Nanobody substitutions against the BolA cell division protein

The site on BolA from a Porticoccaceae bacterium posed a problem of mixed chemistry. A helical face interleaved hydrocarbon and aromatic side chains with polar and charged ones, and beside it ran a strand whose backbone offered hydrogen bonds. A binder had to cover the greasy parts while leaving the polar groups with partners or access to water. All structures and outcomes here were computed, and none rests on a measured affinity.

Target sequence: MNQNEINDLLNSNFKNSVIKVTLKDSYCNIFIASDQFKGLSKLKCQQLVYSYISEQIASGSIHAVDLKLMTLQEYRNEDSPK

Starting nanobody: QVQLQESGGGLVQAGGSLRLSCAASGTTISDFGSGWYRQAPGKEREFVATIIFGDITYYADSVKGRFTISRDNAKNTVYLQMNSLKPEDTAVYYCAVMRLSGSGSYIWDRYWGQGTQVTVSS

The predicted pose of the binder on its target:
Amino acid sequence: MNQNEINDLLNSNFKNSVIKVTLKDSYCNIFIASDQFKGLSKLKCQQLVYSYISEQIASGSIHAVDLKLMTLQEYRNEDSPK
Amino acid sequence: QVQLQESGGGLVQAGGSLRLSCAASGTTISDFGSGWYRQAPGKEREFVATIIFGDITYYADSVKGRFTISRDNAKNTVYLQMNSLKPEDTAVYYCAVMRLSGSGSYIWDRYWGQGTQVTVSS
Repeated sequence: MNQNEINDLLNSNFKNSVIKVTLKDSYCNIFIASDQFKGLSKLKCQQLVYSYISEQIASGSIHAVDLKLMTLQEYRNEDSPK
Repeated sequence: QVQLQESGGGLVQAGGSLRLSCAASGTTISDFGSGWYRQAPGKEREFVATIIFGDITYYADSVKGRFTISRDNAKNTVYLQMNSLKPEDTAVYYCAVMRLSGSGSYIWDRYWGQGTQVTVSS
């Protein structure tokens, strides 16, 4: 599985969202800004993302995932993501 | 520390059944996911089944309809009911639990048990 396949999977589940994915050696960095996180606890946001990629994690395609998640409003309030 | 203890393996005739258990400590199995993997001699470790929060399950095609994953959150334990066993199911079965680690960013990482041998004779 490659970076584009992960990106497509997340885009199909997170509409109208900012998504950035980097995959190297089965270690995946994921950034998502989405209104789907509005009103959710941090744990619930993490679970939501995990649910969309859990099969890939289980199959061994992704060994570790580093997440940065926020709402679109939080994203717009930042001058430059860090 | 995360500790996983598998049990329930053994020798069984083809067509028989076994139930594997994996008791976890140092983590909560219901937060993300836990599951079963297996490794036959000379082969790579392969996915068997996983159960995630909300009781959503995934199975390898080779075990669908024969194996059932479940969990008991109060006992922090995941199970694998294996029915209609075949000689090709012979392997060491490993429990795995997904846990968050890291500071600032969150890293889902998989922790492994010691394994339990399942041998299916014809």

Residues are numbered sequentially along each chain, not by an antibody scheme. Each trial was made from, and compared with, the best design up to that point, called the current lead.

Trial 1. Tyr58Leu replaced a CDR2 tyrosine that hydrogen-bonded to target Ser54 and lay against Ser54 and Glu55. Introducing it lowered the predicted affinity, and the starting design remained the lead. The variant had no reliable binding pose, so its contacts were unknown. A shorter, branched side chain may have fitted this polar stretch of helix poorly.

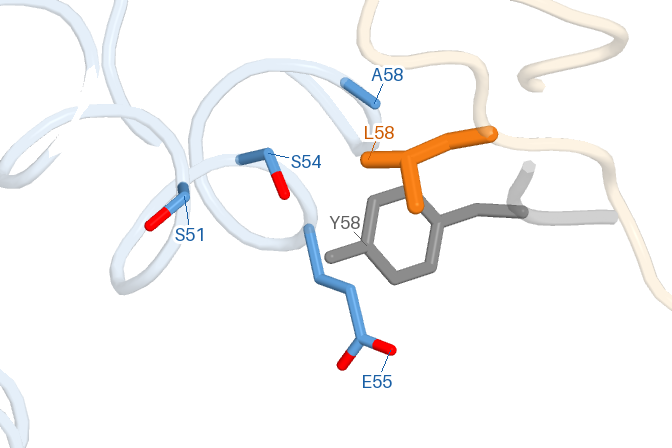
Tyr58Leu near target Ser54 and Glu55, with the old side chain gray, the new one orange and target residues blue. Only one of the repeated predictions is pictured each time, with dashes for its possible hydrogen bonds; the text goes by what most predictions agree on, which may be fewer bonds.

Trial 2. Ile52Tyr/Tyr58Trp enlarged both Tyr58 and its CDR2 neighbour Ile52, which rested on target Tyr50, Ser51 and Ser54. The variant was predicted to bind less tightly than the current lead and was dropped. It could not be placed with confidence. The larger rings may have crowded the helix, but neither could be blamed individually.

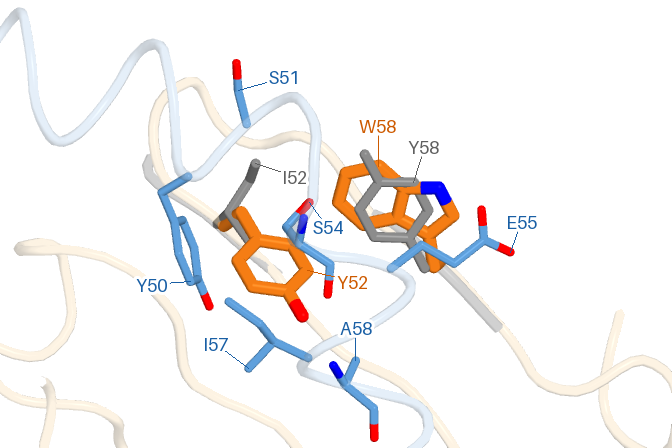
Ile52Tyr/Tyr58Trp overlaid on the earlier pose, near target Tyr50, Ser51, Ser54 and Glu55.

Trial 3. Trp108Leu changed a CDR3 residue lodged between helix and strand, against target Gln46, Val49, Tyr50, Ile53, Ile57, Val65 and Leu67, with its backbone hydrogen-bonded to that of Val65. The substitution weakened predicted binding and was not kept. No dependable pose emerged. Leucine is hydrophobic too, but was probably too small to span the pocket that the indole filled.

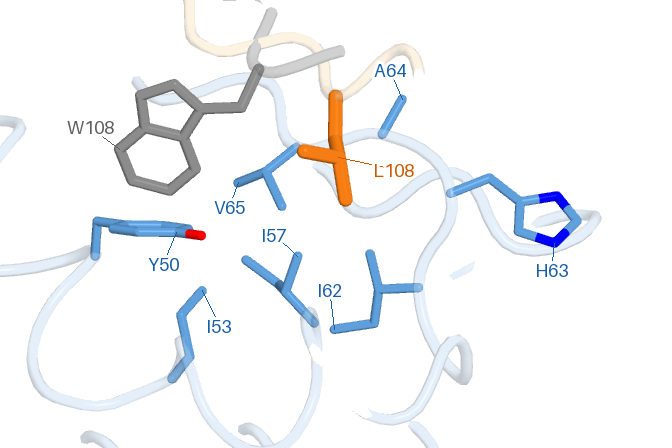
Trp108Leu among target Tyr50, Ile53, Ile57 and Val65.

Trial 4. Leu100Gly removed a CDR3 side chain that packed against target Gln46. Predicted binding improved greatly, and the variant became the current lead. Glycine only grazed Gln46, but binder Trp108 now hydrogen-bonded to that residue. Binder Ser103 gained a hydrogen bond to target Lys42 and binder Asp31 reached target Leu43, while binder Phe32 lost contact with target Gln47. Removing the leucine may have relieved crowding, or glycine's flexibility may have let the loop settle better.

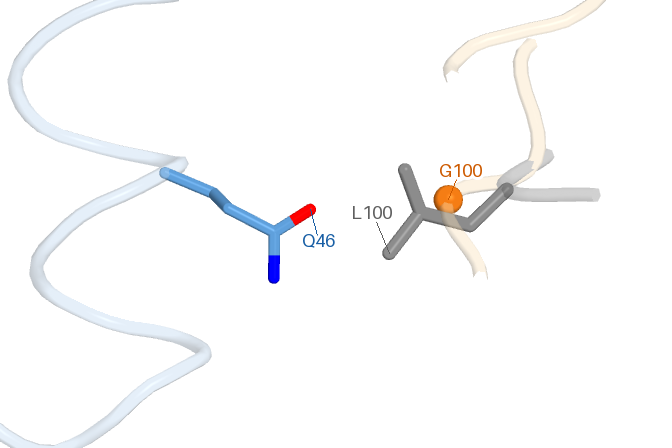
Leu100Gly beside target Gln46.

Trial 5. Asp31Asn/Ser105Val was examined next. In CDR1, Asp31 lay on target Leu43 and made a backbone hydrogen bond to Gln47; in CDR3, Ser105 brushed target Leu67 and Lys68. Predicted binding was enhanced, and both substitutions were carried forward. Asn31 kept the same contacts, and Val105 only skimmed target Asp66, Leu67 and Lys68, so the contacts did not explain the gain. Removing a charge beside Leu43 could have helped, as could valine's preference for an extended backbone.

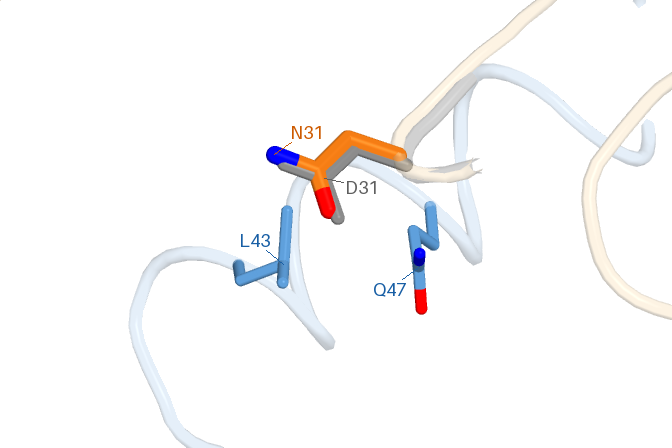
Asp31Asn beside target Leu43 and Gln47.

Trial 6. Asn31His/Ile107Arg changed position 31 again, still beside target Leu43 and Gln47, along with a CDR3 isoleucine in only glancing contact with target Val65 and Asp66. Introducing the pair raised the predicted affinity, giving a new lead. His31 preserved the earlier contacts, while Arg107 formed a salt bridge with Asp66. Pairing that carboxylate with a positive charge was a plausible source of the gain, although neither substitution was tested alone.

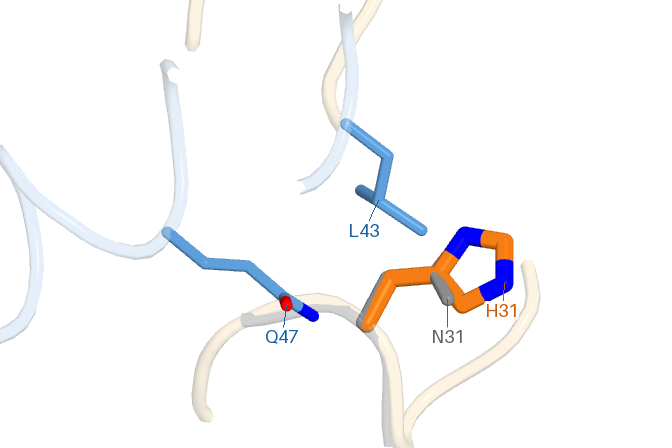
Asn31His beside target Leu43 and Gln47.

Trial 7. His31Tyr/Gly33Arg altered CDR1 at His31, which contacted target Leu43 and Gln47, and at Gly33, whose backbone hydrogen-bonded to target Tyr50. The modelled complex bound far less tightly than the current lead, and the pair was discarded. No trustworthy pose was found. The glycine's close approach to Tyr50 may have left no room for arginine, though the new tyrosine could also have contributed.

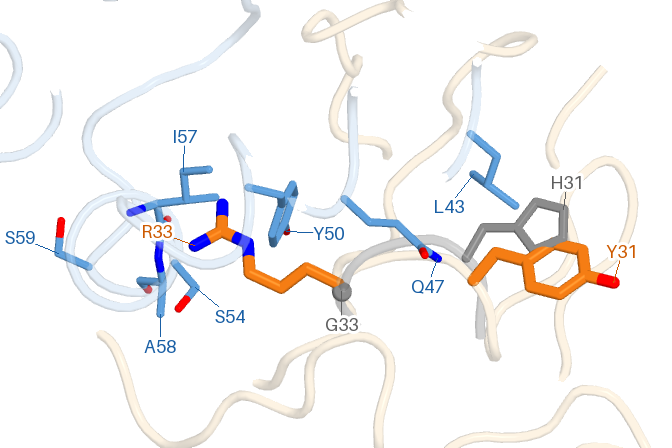
His31Tyr/Gly33Arg superimposed on the earlier pose, near target Leu43, Gln47 and Tyr50.

Trial 8. Phe32Asp/Phe53Leu replaced rings in CDR1 and CDR2. Phe32 covered target Leu43, Gln46 and Tyr50, and Phe53 covered target Gln47, Tyr50 and Ser51. The pair weakened predicted binding severely and was set aside. The variant's placement was uncertain. Stripping aromatic cover from around Tyr50 while putting a carboxylate near Leu43 probably cost too much, but the two effects could not be separated.

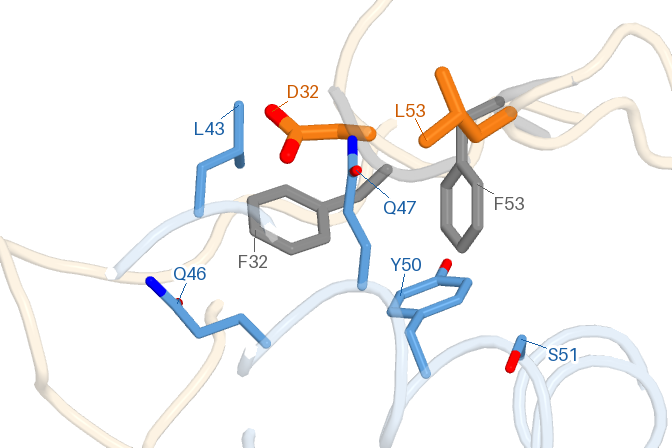
Phe32Asp/Phe53Leu laid onto the earlier pose, near target Leu43, Gln46, Gln47, Tyr50 and Ser51.

Trial 9. Trp108Val/Arg110Ile changed the pocket-filling tryptophan and a CDR3 arginine that hydrogen-bonded to the target backbone at Ile57, Ile62 and His63. Predicted binding worsened sharply, and the lead stood. Val108 retained only the backbone bond to target Val65, and Ile110 merely rested on His63. Binder Phe53 and Tyr106 also lost target Tyr50 and Leu69, respectively, though binder Val105 gained target Lys68. Both the vacated pocket and the missing hydrogen bonds probably mattered.

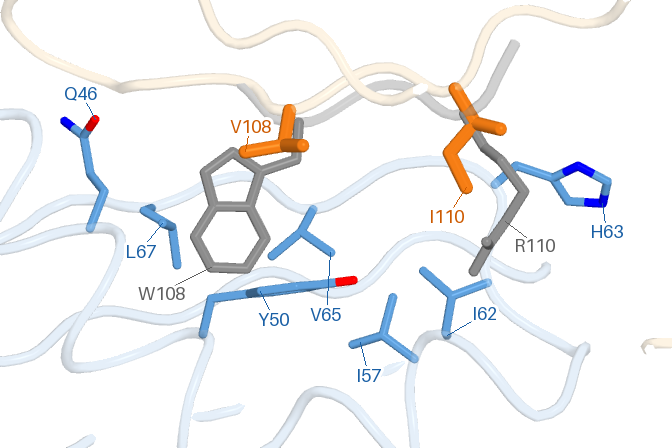
Trp108Val/Arg110Ile near target Tyr50, Ile57, Ile62, His63 and Val65.

Trial 10. Phe32His/Trp108Leu exchanged two residues that both touched target Gln46 and Tyr50. Predicted binding was greatly diminished, and neither substitution was retained. His32 hydrogen-bonded to Gln46 but gave up the phenylalanine's packing, while Leu108 held only target Leu67 and the backbone bond to Val65. Binder Tyr58 lost its bond to target Ser54, among other shifts. A new polar contact apparently could not replace so much buried surface.

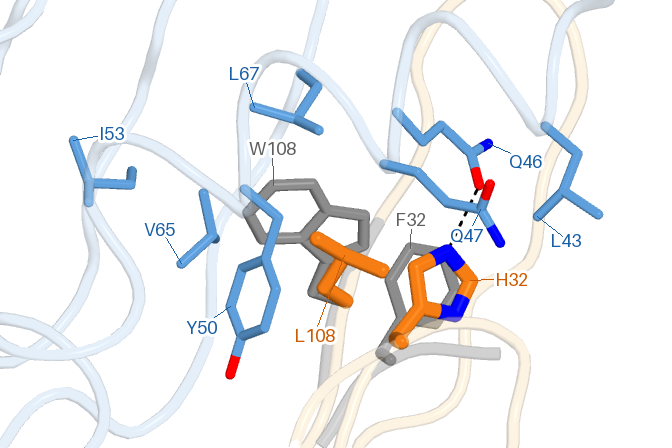
Phe32His/Trp108Leu near target Leu43, Gln46, Tyr50, Val65 and Leu67.

Trial 11. Tyr106Leu/Asp109Pro lay in CDR3. Tyr106 packed against target Lys42, Gln46, Leu67 and Leu69 and paired its backbone with Leu67, whereas Asp109 scarcely met target His63 and Ala64. Introducing the pair lowered the predicted affinity markedly, so it was dropped. The model gave no secure pose. Leucine offered less surface than the ring, and proline may have distorted the segment running along the target strand.

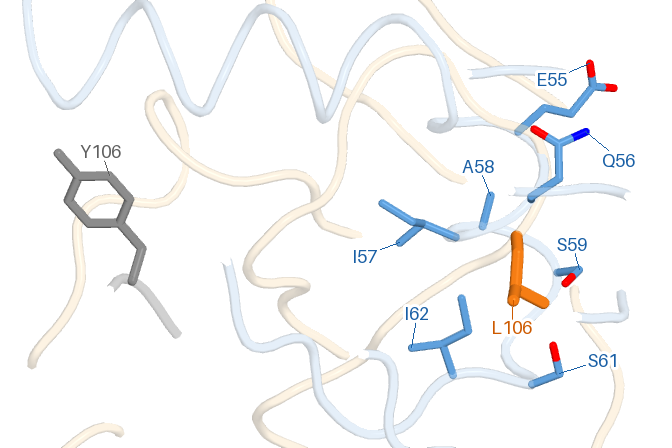
Tyr106Leu, with the variant laid onto the earlier pose and target Glu55 through Ser59, Ser61 and Ile62 drawn.

Trial 12. Gly33Ser/Arg107Leu replaced the glycine bonded to target Tyr50 and the arginine paired with target Asp66. The variant was expected to bind much less tightly than the current lead and was not adopted. Its pose was unresolved. Leucine could not form the salt bridge, and even serine may have been too large at position 33; either could account for the loss.

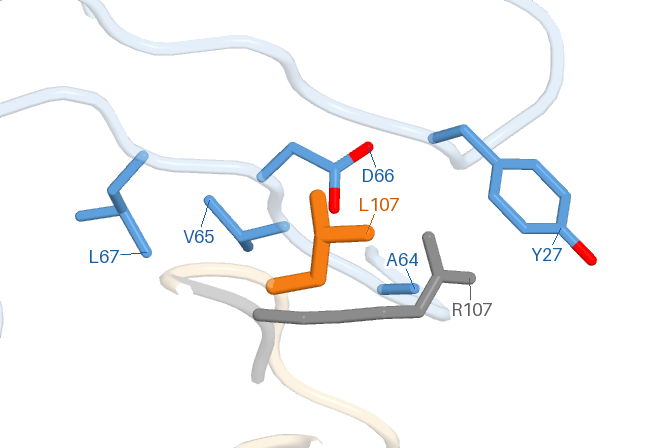
Arg107Leu overlaid on the earlier pose, near target Tyr27, Val65, Asp66 and Leu67.

Trial 13. Ser103Asn lengthened a CDR3 residue that by then made only faint contact with target Lys42. It left predicted binding about as it was, and the lead kept serine. Asn103 packed against Lys42, binder Gly104 gained a backbone hydrogen bond with target Leu69, and binder Val105 settled on target Lys68. These additions at the rim may have been worth little because water competes for exposed polar groups.

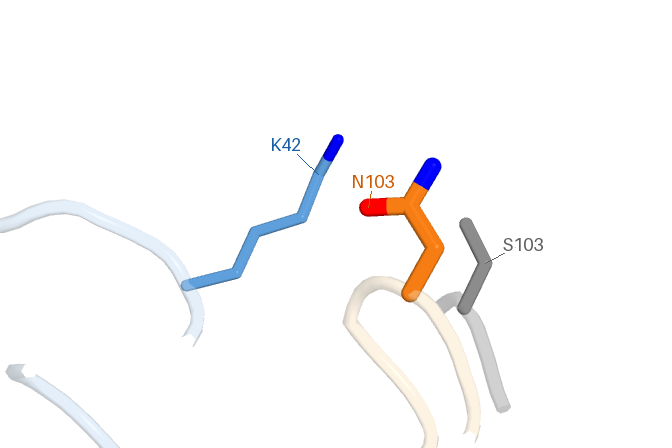
Ser103Asn beside target Lys42.

Trial 14. Tyr58Met returned to the CDR2 tyrosine that lay over target Ser54 and Glu55 and hydrogen-bonded to the serine. Predicted binding held roughly level, and the lead was unchanged. Met58 lost the hydrogen bond but packed against target Ser54, Glu55 and Ala58, so the bond appeared dispensable. Flexible methionine may have followed the helix better than leucine did in trial 1, although that trial used an earlier lead.

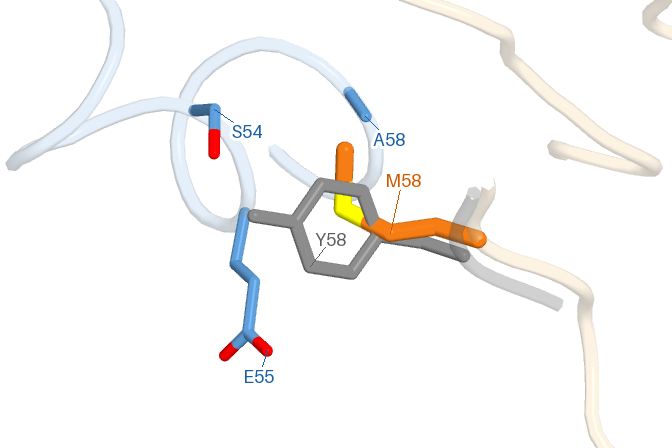
Tyr58Met against target Ser54, Glu55 and Ala58.

Trial 15. Gly33Trp put an indole where the binder's backbone had hydrogen-bonded to target Tyr50. Predicted binding was strongly diminished, and glycine stayed. Trp33 packed on Tyr50, but the hydrogen bond disappeared and framework Phe47 of the binder lost target Ser59. Together with the arginine and serine variants, this suggested that a side chain here obstructed close approach or disturbed a backbone shape suited to glycine.

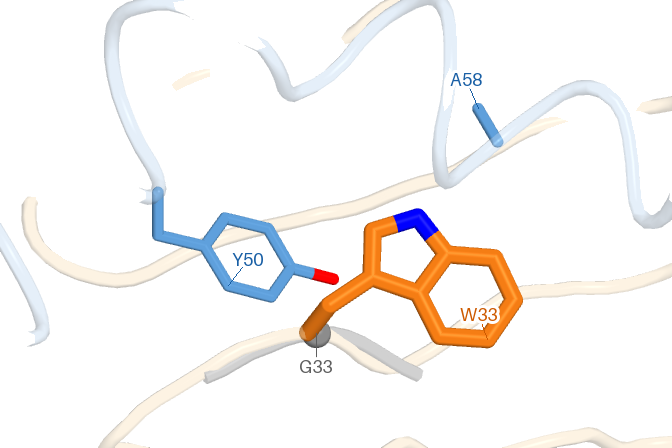
Gly33Trp near target Tyr50 and Ala58.

Trial 16. Tyr106Leu/Trp108Met replaced the CDR3 aromatics that bridged the target's helix and strand. Introducing them lowered the predicted affinity substantially, and both were rejected. The backbone bonds to target Leu67 and Val65 survived, and binder Arg107 gained contact with target Tyr27. However, Leu106 no longer reached target Lys42 or Leu69, and Met108 lost target Gln46, Val49 and Ile57. Strand pairing was apparently insufficient without large rings filling the space beside it.

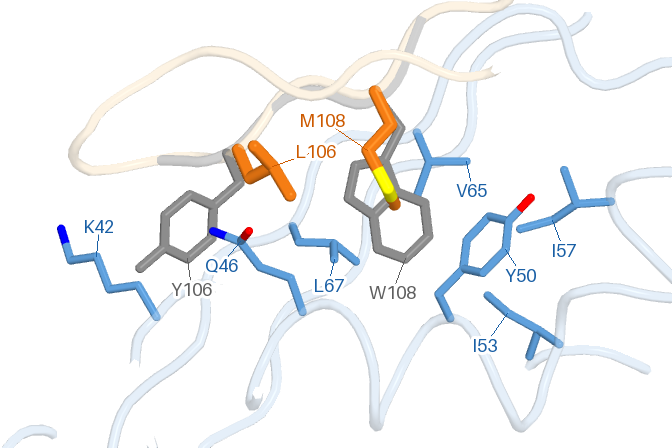
Tyr106Leu/Trp108Met among target Lys42, Gln46, Tyr50, Ile57, Val65 and Leu67.

Trial 17. Tyr106Asn/Arg107Ile changed the tyrosine lying between target Lys42 and Leu69 and restored the original isoleucine opposite target Asp66. The modelled complex bound far less tightly than the current lead, which was retained. Asn106 hydrogen-bonded to target Gln46 and stayed on Leu67 but lost Lys42 and Leu69, while Ile107 hardly touched the strand. The new bond probably could not repay the combined loss of ring packing and salt bridge.

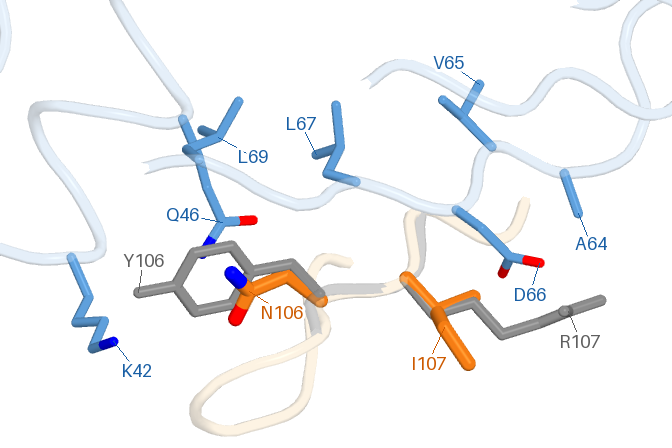
Tyr106Asn/Arg107Ile near target Lys42, Gln46, Asp66, Leu67 and Leu69.

Trial 18. His31Phe/Gly104Trp replaced the histidine on target Leu43 and Gln47 and a CDR3 glycine that grazed target Leu67 and Lys68. The pair weakened predicted binding and was not carried forward. Phe31 reproduced the histidine's contacts and Trp104 remained peripheral, so the contacts offered no explanation. Exposed hydrophobic surface or lost loop flexibility may have been responsible.

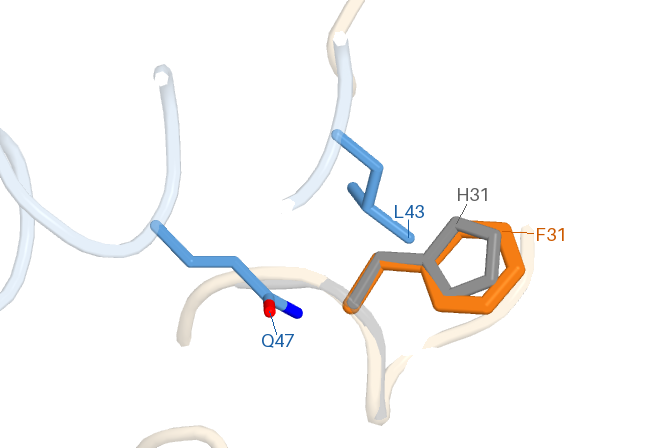
His31Phe beside target Leu43 and Gln47.

Trial 19. Tyr106Asp put a carboxylate in place of the ring that touched target Lys42, Gln46, Leu67 and Leu69. Predicted binding worsened greatly, and tyrosine was kept. Asp106 formed a salt bridge with Lys42, hydrogen-bonded to Gln46 and kept its hold on Leu67, but lost packing against Gln46 and Leu69. As with leucine and asparagine, the missing ring was the likely problem, perhaps compounded here by the cost of taking a charge out of water.

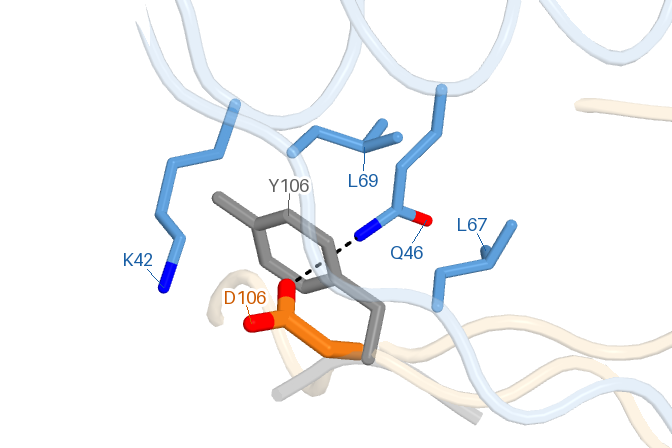
Tyr106Asp among target Lys42, Gln46, Leu67 and Leu69.

The best design overall came from trial 6 and carried Asp31His/Leu100Gly/Ser105Val/Ile107Arg relative to the start. It was predicted to bind far better than the starting nanobody, with a confidently modelled interface.

Final sequence: QVQLQESGGGLVQAGGSLRLSCAASGTTISHFGSGWYRQAPGKEREFVATIIFGDITYYADSVKGRFTISRDNAKNTVYLQMNSLKPEDTAVYYCAVMRGSGSGVYRWDRYWGQGTQVTVSS

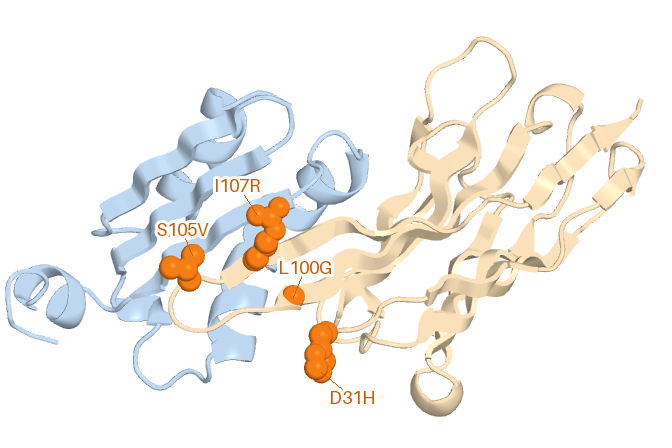
The whole final complex, with the target pale blue, the binder pale orange and side chains that differ from the start as orange spheres.

The predictions favored a CDR3 that paired its backbone with target Val65 and Leu67 and filled the space between strand and helix with large aromatics. Binder Trp108 suited the pocket lined by target Val49, Tyr50, Ile57, Val65 and Leu67, and binder Tyr106 spanned target Lys42 to Leu69. Glycine at binder position 100 gave the clearest predicted gain. Arg107 opposite target Asp66 and Arg110 against the target backbone supplied polar contacts, though their value was only tested alongside other substitutions.

On the helix, the models favored binder Gly33 close against target Tyr50, with Phe32 and Phe53 around it, although those rings were only changed in pairs. Binder position 58 accepted tyrosine or methionine, position 103 accepted serine or asparagine, and the improved designs had asparagine or histidine at position 31. The predictions argued against shrinking the CDR3 aromatics, adding a side chain at position 33, or trading broad packing for an isolated hydrogen bond or salt bridge.